# Reshaping a helical minibinder against the ribonuclease VapC

A phenylalanine lay at the heart of the site on the bacterial ribonuclease VapC, with other hydrophobic side chains around it and arginines on either flank. The binder was a three-helix protein of 66 residues that addressed the site mainly through its third helix. All structures and binding effects here came from computation rather than measurement.

Target sequence: MILDTNALSAFVDGDVAVGDILRRESRAALPVIVLGEFRYGIAMSRHRSDYEGWLERHLPAFDILTVTEDTAVVYAALRVALKKAAQPIPANDAWIAALALEHRLPVLSRDEHFDVVRGVRRRGW

Starting binder: MTEAERERAYREIERRVREALRELRESGDDDPETIRELEAILREEARRLGLRPFQFLAIFTQALAQ

The predicted pose of the binder on its target:
């Protein structure tokens, strides 16, 4: 299961539904893009230190997914397909979707943008 | 490990985590350092029962939010 940014935020806050979904999974994965978005989102929070401390202690519990040349091939193909279908999505969502296709993993997300990407399985909560 | 075995391990660790945190809160020993020490102990117990690190983390984070 790949966690997008809203899923990671819910997980860090102890969301019961997210935890119940993940206990049935064999893998939990974080795209580097998601880590960037999460760290940006907490940068102005009075709780920034607590969240950064949490990441430092707990990142090893996850598979960290980086963007590679293989990812770029998948990304280009899906962006072309979405453009042809007149269903563009934000670039960061397209990178996450490319990783999901590359690694054959579902995406845990409340963001319905993933539902327009052929071959991506989204799990909501 | 079967899904049924994983579910039993998850429930058992969930019970142990909640009970241990309740005891710390009731005794007033719930400072951050003591909580981190408890987490380390219970993480190792979860590992022995076959839970993955992220599954234990879900349990512990949920229990802290309560």
């Amino acid at each position: 299961m790949i966690l997008d940014t809203n899923a990671l935020s819910a997980f860090v806050d102890g969301d019961v539904a997210v935890g119940d979904i993940l206990r049935r999974e064999s893998r939990a994965a974080l795209p580097v893009i998601v880590l960037g978005e999460f760290r940006y989102g907490i940068a102005m929070s009075r709780h920034r230190s607590d969240y950064e401390g949490w990441l430092e202690r707990h990142l090893p519990a996850f598979d960290i997914l980086t963007v590679t040349e293989d990812t770029a091939v998948v990304y280009a193909a899906l962006r072309v397909a979405l453009k042809k279908a007149a269903q563009p999505i934000p670039a960061n969502d397209a990178w996450i979707a490319a990783l999901a296709l590359e690694h054959r993993l579902p995406v845990l997300s409340r963001d319905e943008h993933f539902d327009v990407v052929r071959g991506v399985r989204r799990r909501g909560w | 490990m079967t899904e049924a075995e994983r579910e039993r391990a998850y429930r058992e660790i969930e019970r142990r985590v909640r009970e241990a945190l309740r005891e710390l809160r009731e005794s007033g020993d719930d400072d951050p350092e003591t909580i981190r020490e408890l987490e380390a102990i219970l993480r190792e117990e979860a590992r022995r029962l076959g839970l993955r690190p992220f599954q234990f983390l879900a349990i512990f984070t949920q229990a802290l939010a309560q």

At the outset, binder F54 lay along target L22 and the stretch from E25 to A28. Binder L57 and A58 met the central phenylalanine, target F11, while binder E7, Y10 and Q55 gathered around target R23. Each candidate was built from the best design so far, called the reference, and compared with it.

## 1. F54I, T61Q and Q62V

The binder was altered by F54I, T61Q and Q62V, and its predicted grip on the target tightened. All three lay in helix 3. Binder I54 traded part of the phenylalanine's footprint for target F11 and F62, an aromatic setting suited to a branched hydrocarbon. Binder Q61 reached further than threonine, lying against target F11 and hydrogen bonding to target W54 and the V12 backbone. Binder V62 gave up backbone hydrogen bonds for a nonpolar contact with target V16.

Binder A58 also settled against target G19, L22 and R23, while binder R52 lost a hydrogen bond. No substitution could be credited alone, and all three were carried forward.

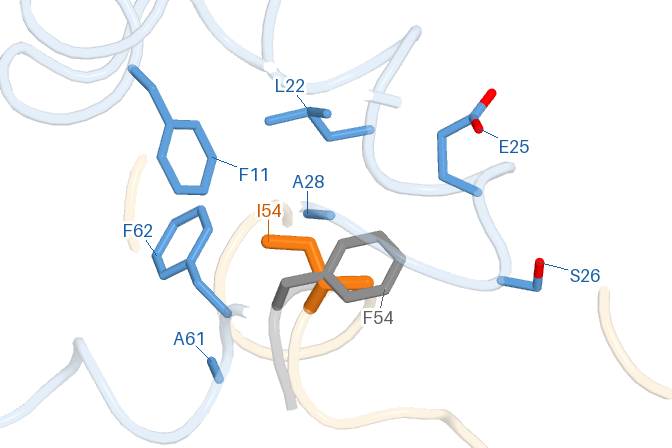
F54I near target F11, A28 and F62, with the old side chain gray, the new one orange and target residues blue. Throughout, dashed lines are the polar contacts of just the one model drawn; the description keeps to bonds found in a majority of the models.

## 2. Q55M and Q61S

Q55M with Q61S was, in the prediction, a large regression from the reference. The candidate had no reliable bound position. In helix 3, binder Q55 had hydrogen bonded to the target R23 backbone, which a methionine side chain cannot do. Serine was probably too short to span target V12 and W54 as binder Q61 had. Either loss could have been responsible.

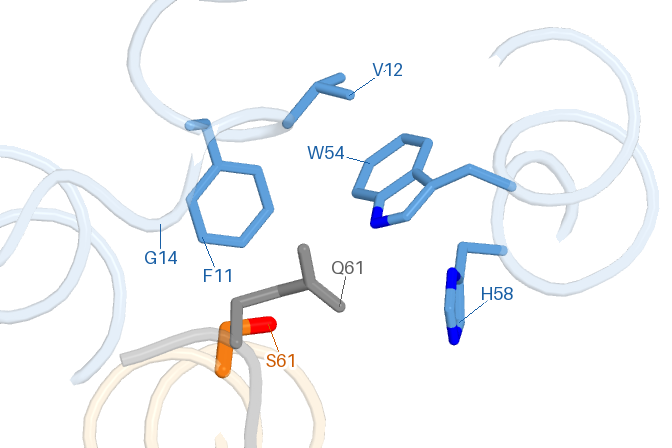
Q61S beside target F11, V12 and W54.

## 3. R11A and R36Q

The R11A/R36Q variant's predicted affinity for the target increased. Binder R36, in helix 2, had held its positive charge close to target R57. Glutamine kept the contact without the charge, plausibly relieving repulsion. Binder position 11, in helix 1, made no lasting contact in either form, though its contribution could not be separated. This candidate became the reference.

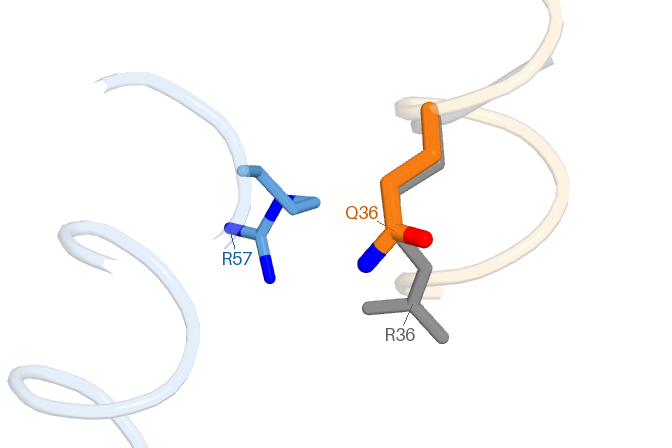
R36Q next to target R57.

## 4. L57I and A58R

L57I and A58R together loosened the modelled grip severely, leaving no dependable docking. Binder L57 had nestled among target F11, W54, H58 and F62, and isoleucine's earlier branch may have fitted poorly there. Binder A58 had sat close against target F11, G19, L22 and R23. Arginine would bring both bulk and a like charge to that spot, but the two helix 3 changes were not separated.

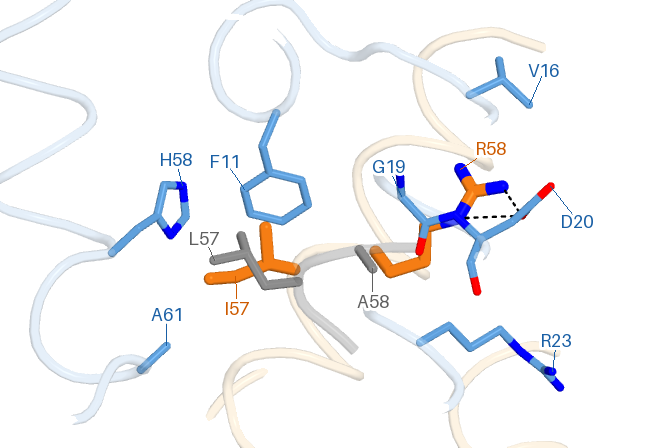
L57I and A58R facing target F11, G19, R23 and H58.

## 5. I54E

I54E marked a steep computed regression from the reference, and no convincing complex emerged. Binder I54 had occupied the largely hydrophobic patch of target F11, L22, A28 and F62. Stripping water from a carboxylate is costly, which likely explained why glutamate was not accepted there.

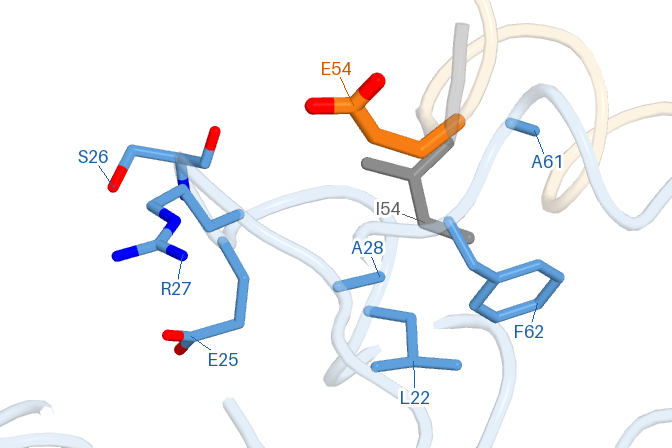
I54E near target L22, A28 and F62.

## 6. E39L and I54V

Expected affinity decreased with E39L and I54V. In helix 2, binder L39 still touched target H58 but lacked the glutamate's hydrogen bond to it. The shorter binder V54 retained only target A28 from isoleucine's patch, and binder Q61 slipped off target F11. A missing polar bond and an underfilled patch were both plausible causes.

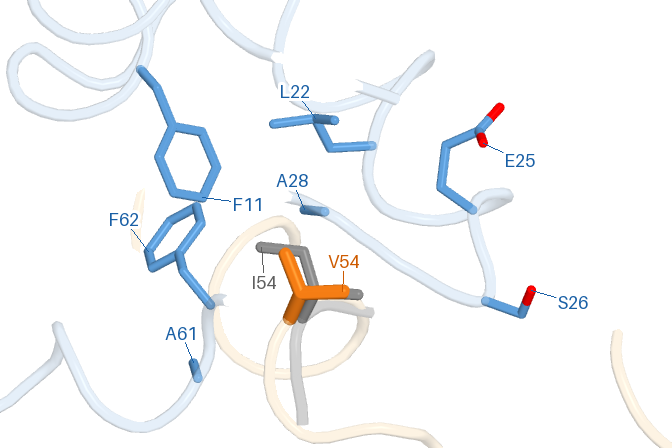
V54 from the I54V substitution, with target F11, L22, A28 and F62.

## 7. Y10L, E39D and Q55E

The binder received Y10L, E39D and Q55E, and its predicted grip stayed about as it was. Binder L10 lost the tyrosine's hydrogen bond to the target R23 backbone, and binder D39 only grazed target H58. Binder E55 stayed against target R23 but let go of target E25. A new salt bridge from binder E7 to target R24 may have offset these losses. The reference was retained.

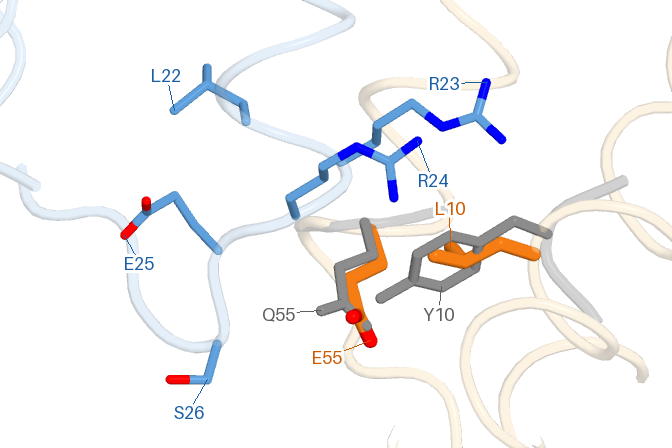
Y10L and Q55E around target R23, R24 and E25.

## 8. E7D and Q36E

E7D with Q36E brought no real predicted change from the reference. Binder E36 formed a salt bridge with target R57, while binder D7, in helix 1, merely brushed target R24. Surface salt bridges compete with water, so the ion pair may have offered little over a neutral glutamine. Neither substitution was kept.

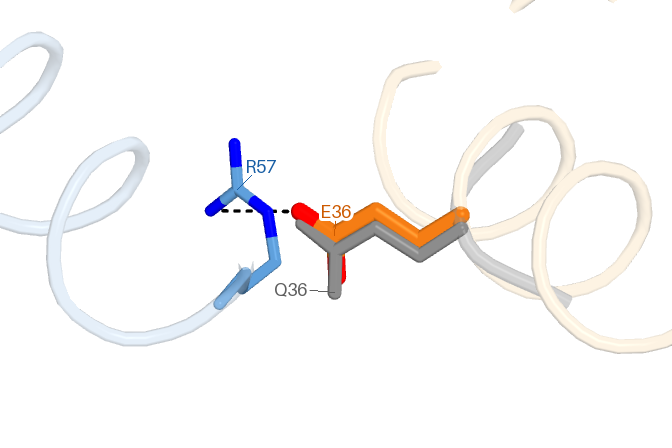
Q36E alongside target R57.

## 9. E7L, E39D and Q55K

The E7L/E39D/Q55K variant's computed affinity fell sharply. Binder L7 stayed clear of the target, and binder D39 again hardly reached target H58. Binder K55 hydrogen bonded to the backbone of target R23 and E25 but no longer lay snugly against them. Binder R52 and Q61 gained backbone hydrogen bonds, yet binder I54 lost target F11 and binder A58 lost target G19.

Since E39D had been tolerated in candidate 7, a lysine near the target's arginines was a reasonable suspect, though it was not tested alone.

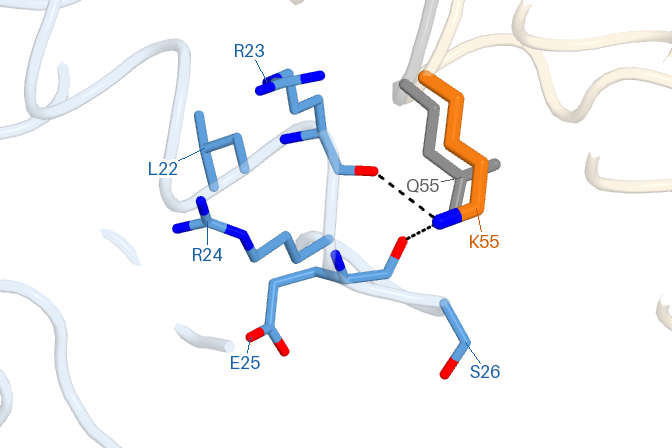
Q55K near target R23, R24 and E25.

## 10. E14D and A63V

With E14D and A63V, the modelled grip tightened. Neither binder position, in helices 1 and 3 respectively, touched the target consistently before or after, so the contacts did not explain the gain. Both substitutions entered the reference.

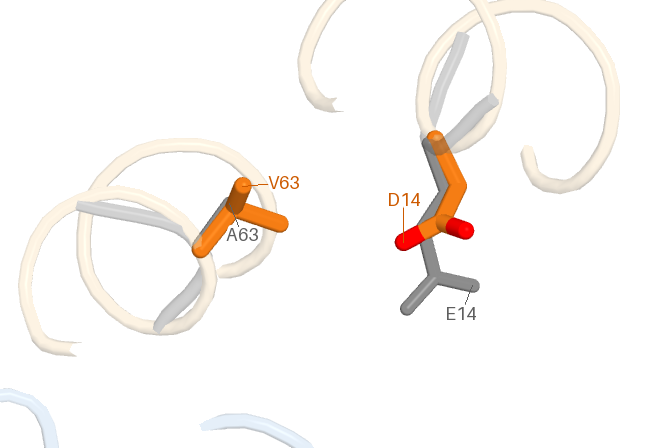
E14D and A63V, with no target residue near enough to be drawn.

## 11. R47K

R47K was predicted to be level with the reference. It exchanged one positive side chain for another at a helix 2 position that made no stable target contact, and it was not adopted.

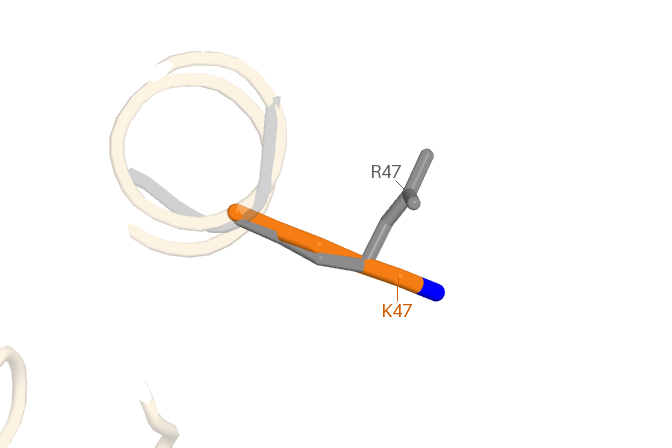
R47K, with no target residue close enough to show.

## 12. E39M

The E39M variant's predicted affinity decreased. Like leucine earlier, methionine rested against target H58 without hydrogen bonding to it. This lone substitution suggested that the imidazole preferred a polar partner at binder position 39. Aspartate's weak contact had been tolerated in candidate 7, but there the acid was retained and other changes may have compensated.

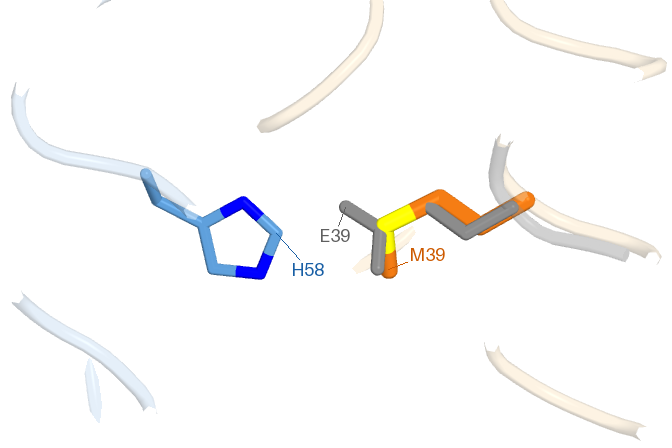
E39M against target H58.

## 13. Y10R, E39R and A58P

Y10R, E39R and A58P greatly weakened the expected grip, and the binder found no trustworthy placement. Binder Y10 had contacted target R23, where arginine would add a like charge. Binder R39 removed the acidic partner of target H58. Proline at binder position 58 lacked a backbone NH and could have distorted helix 3 where it met target F11. The blame could not be apportioned.

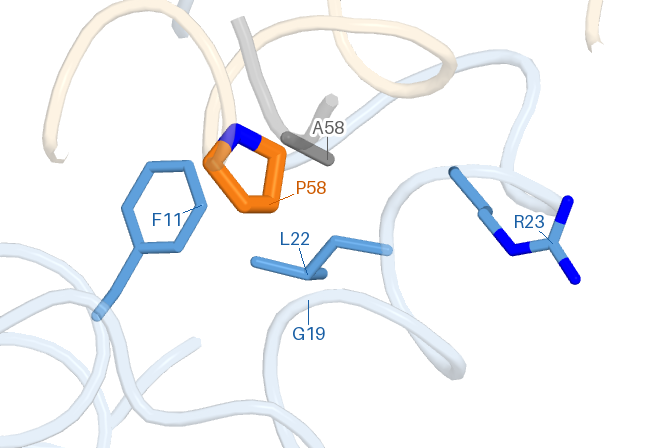
A58P laid onto the reference's pose, with target F11, G19, L22 and R23.

## 14. Y10S

Y10S was a computed improvement on the reference. The tyrosine in helix 1 had leaned on target R23 and hydrogen bonded to its backbone. Serine engaged that arginine through both its hydroxyl and its own backbone. Binder D14 now formed a salt bridge with target R23, and binder I59 came against it too. Replacing the ring with a small polar group apparently let the arginine settle among these partners. Y10S was carried forward.

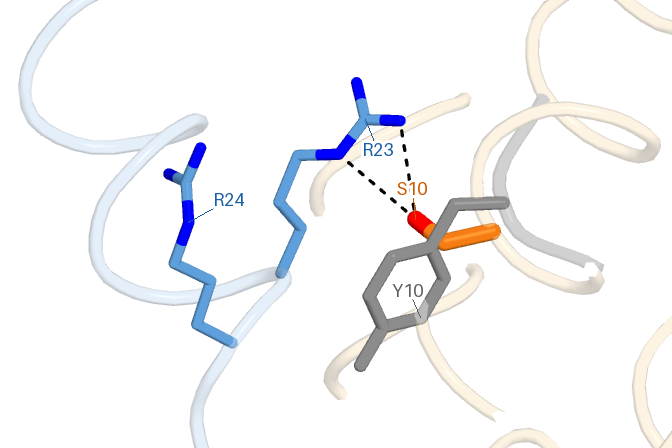
Y10S beside target R23 and R24.

## 15. P32K

The P32K variant's predicted affinity was maintained. Binder P32, in helix 2, had made no persistent contact, whereas lysine reached target D50 in a salt bridge. That peripheral pair was probably too exposed to add much, and the reference stood.

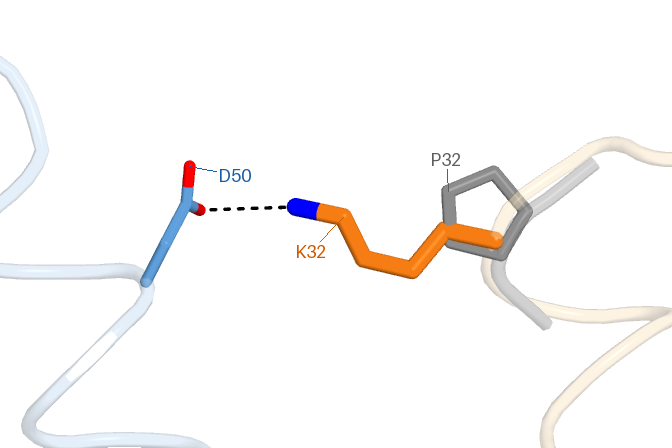
P32K near target D50.

## 16. A4E and E33A

A4E and E33A left the modelled grip essentially unchanged. Both binder positions, in helices 1 and 2, remained away from the target. The salt bridge between binder E7 and target R24 reappeared without evident benefit, and the candidate was set aside.

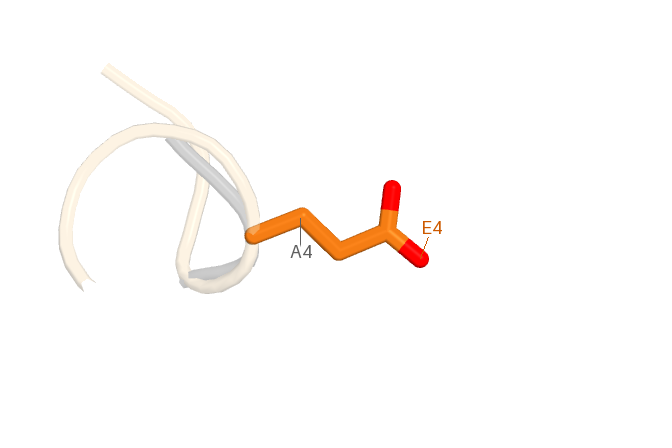
A4E, with no target residue within drawing range.

## 17. A58Q

A58Q produced a large predicted regression from the reference, with no credible binding arrangement. The methyl group of binder A58 had fitted among target F11, G19, L22 and R23. Glutamine's effect on its own suggested that there was no room for a longer polar side chain, consistent with the candidate carrying arginine there.

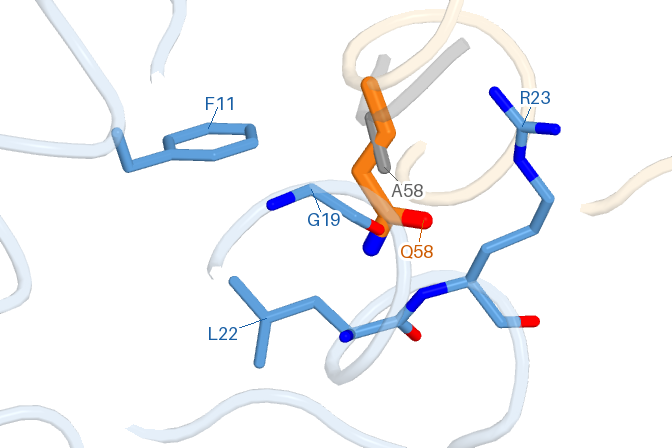
A58Q among target F11, G19, L22 and R23.

## What the predictions favored

The best design was candidate 14, which carried Y10S, R11A, E14D, R36Q, F54I, T61Q, Q62V and A63V. It was predicted to bind far better than the starting binder, with a confidently modelled interface.

Final binder: MTEAERERASAEIDRRVREALRELRESGDDDPETIQELEAILREEARRLGLRPIQFLAIFQVVLAQ

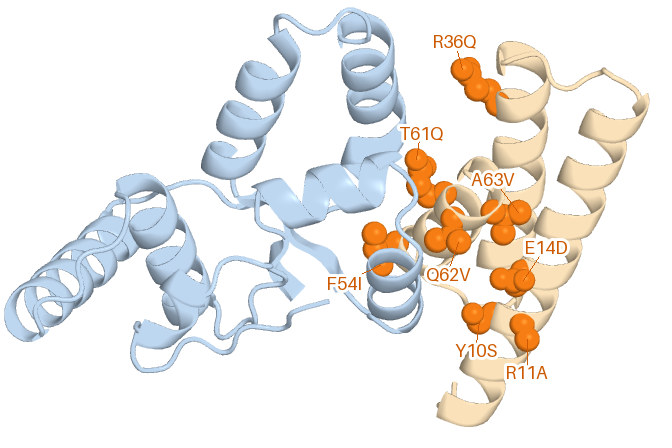
The final complex, with the target pale blue, the binder pale orange and side chains that differ from the start as orange spheres.

The predictions favored a close hydrophobic fit of helix 3 around target F11: isoleucine at binder position 54, leucine at 57 and a small alanine at 58. Beside them, binder Q61 supplied hydrogen bonds to target V12 and W54, and binder V62 covered target V16. The support for L57, Q61 and V62 came only from combined substitutions.

At the edges, the favored partners were polar. Target R23 was held by a small hydroxyl at binder position 10, an acid at 14 and glutamine at 55. Target H58 suited glutamate at binder position 39, and target R57 accepted glutamine or glutamate at 36.

The clearest things to avoid were an acid at binder position 54, a longer side chain at 58 and a nonpolar one at 39. Positive charge facing the target's arginines also appeared unfavorable, though it was never isolated, and extra salt bridges to target R24, D50 or R57 brought no clear predicted gain.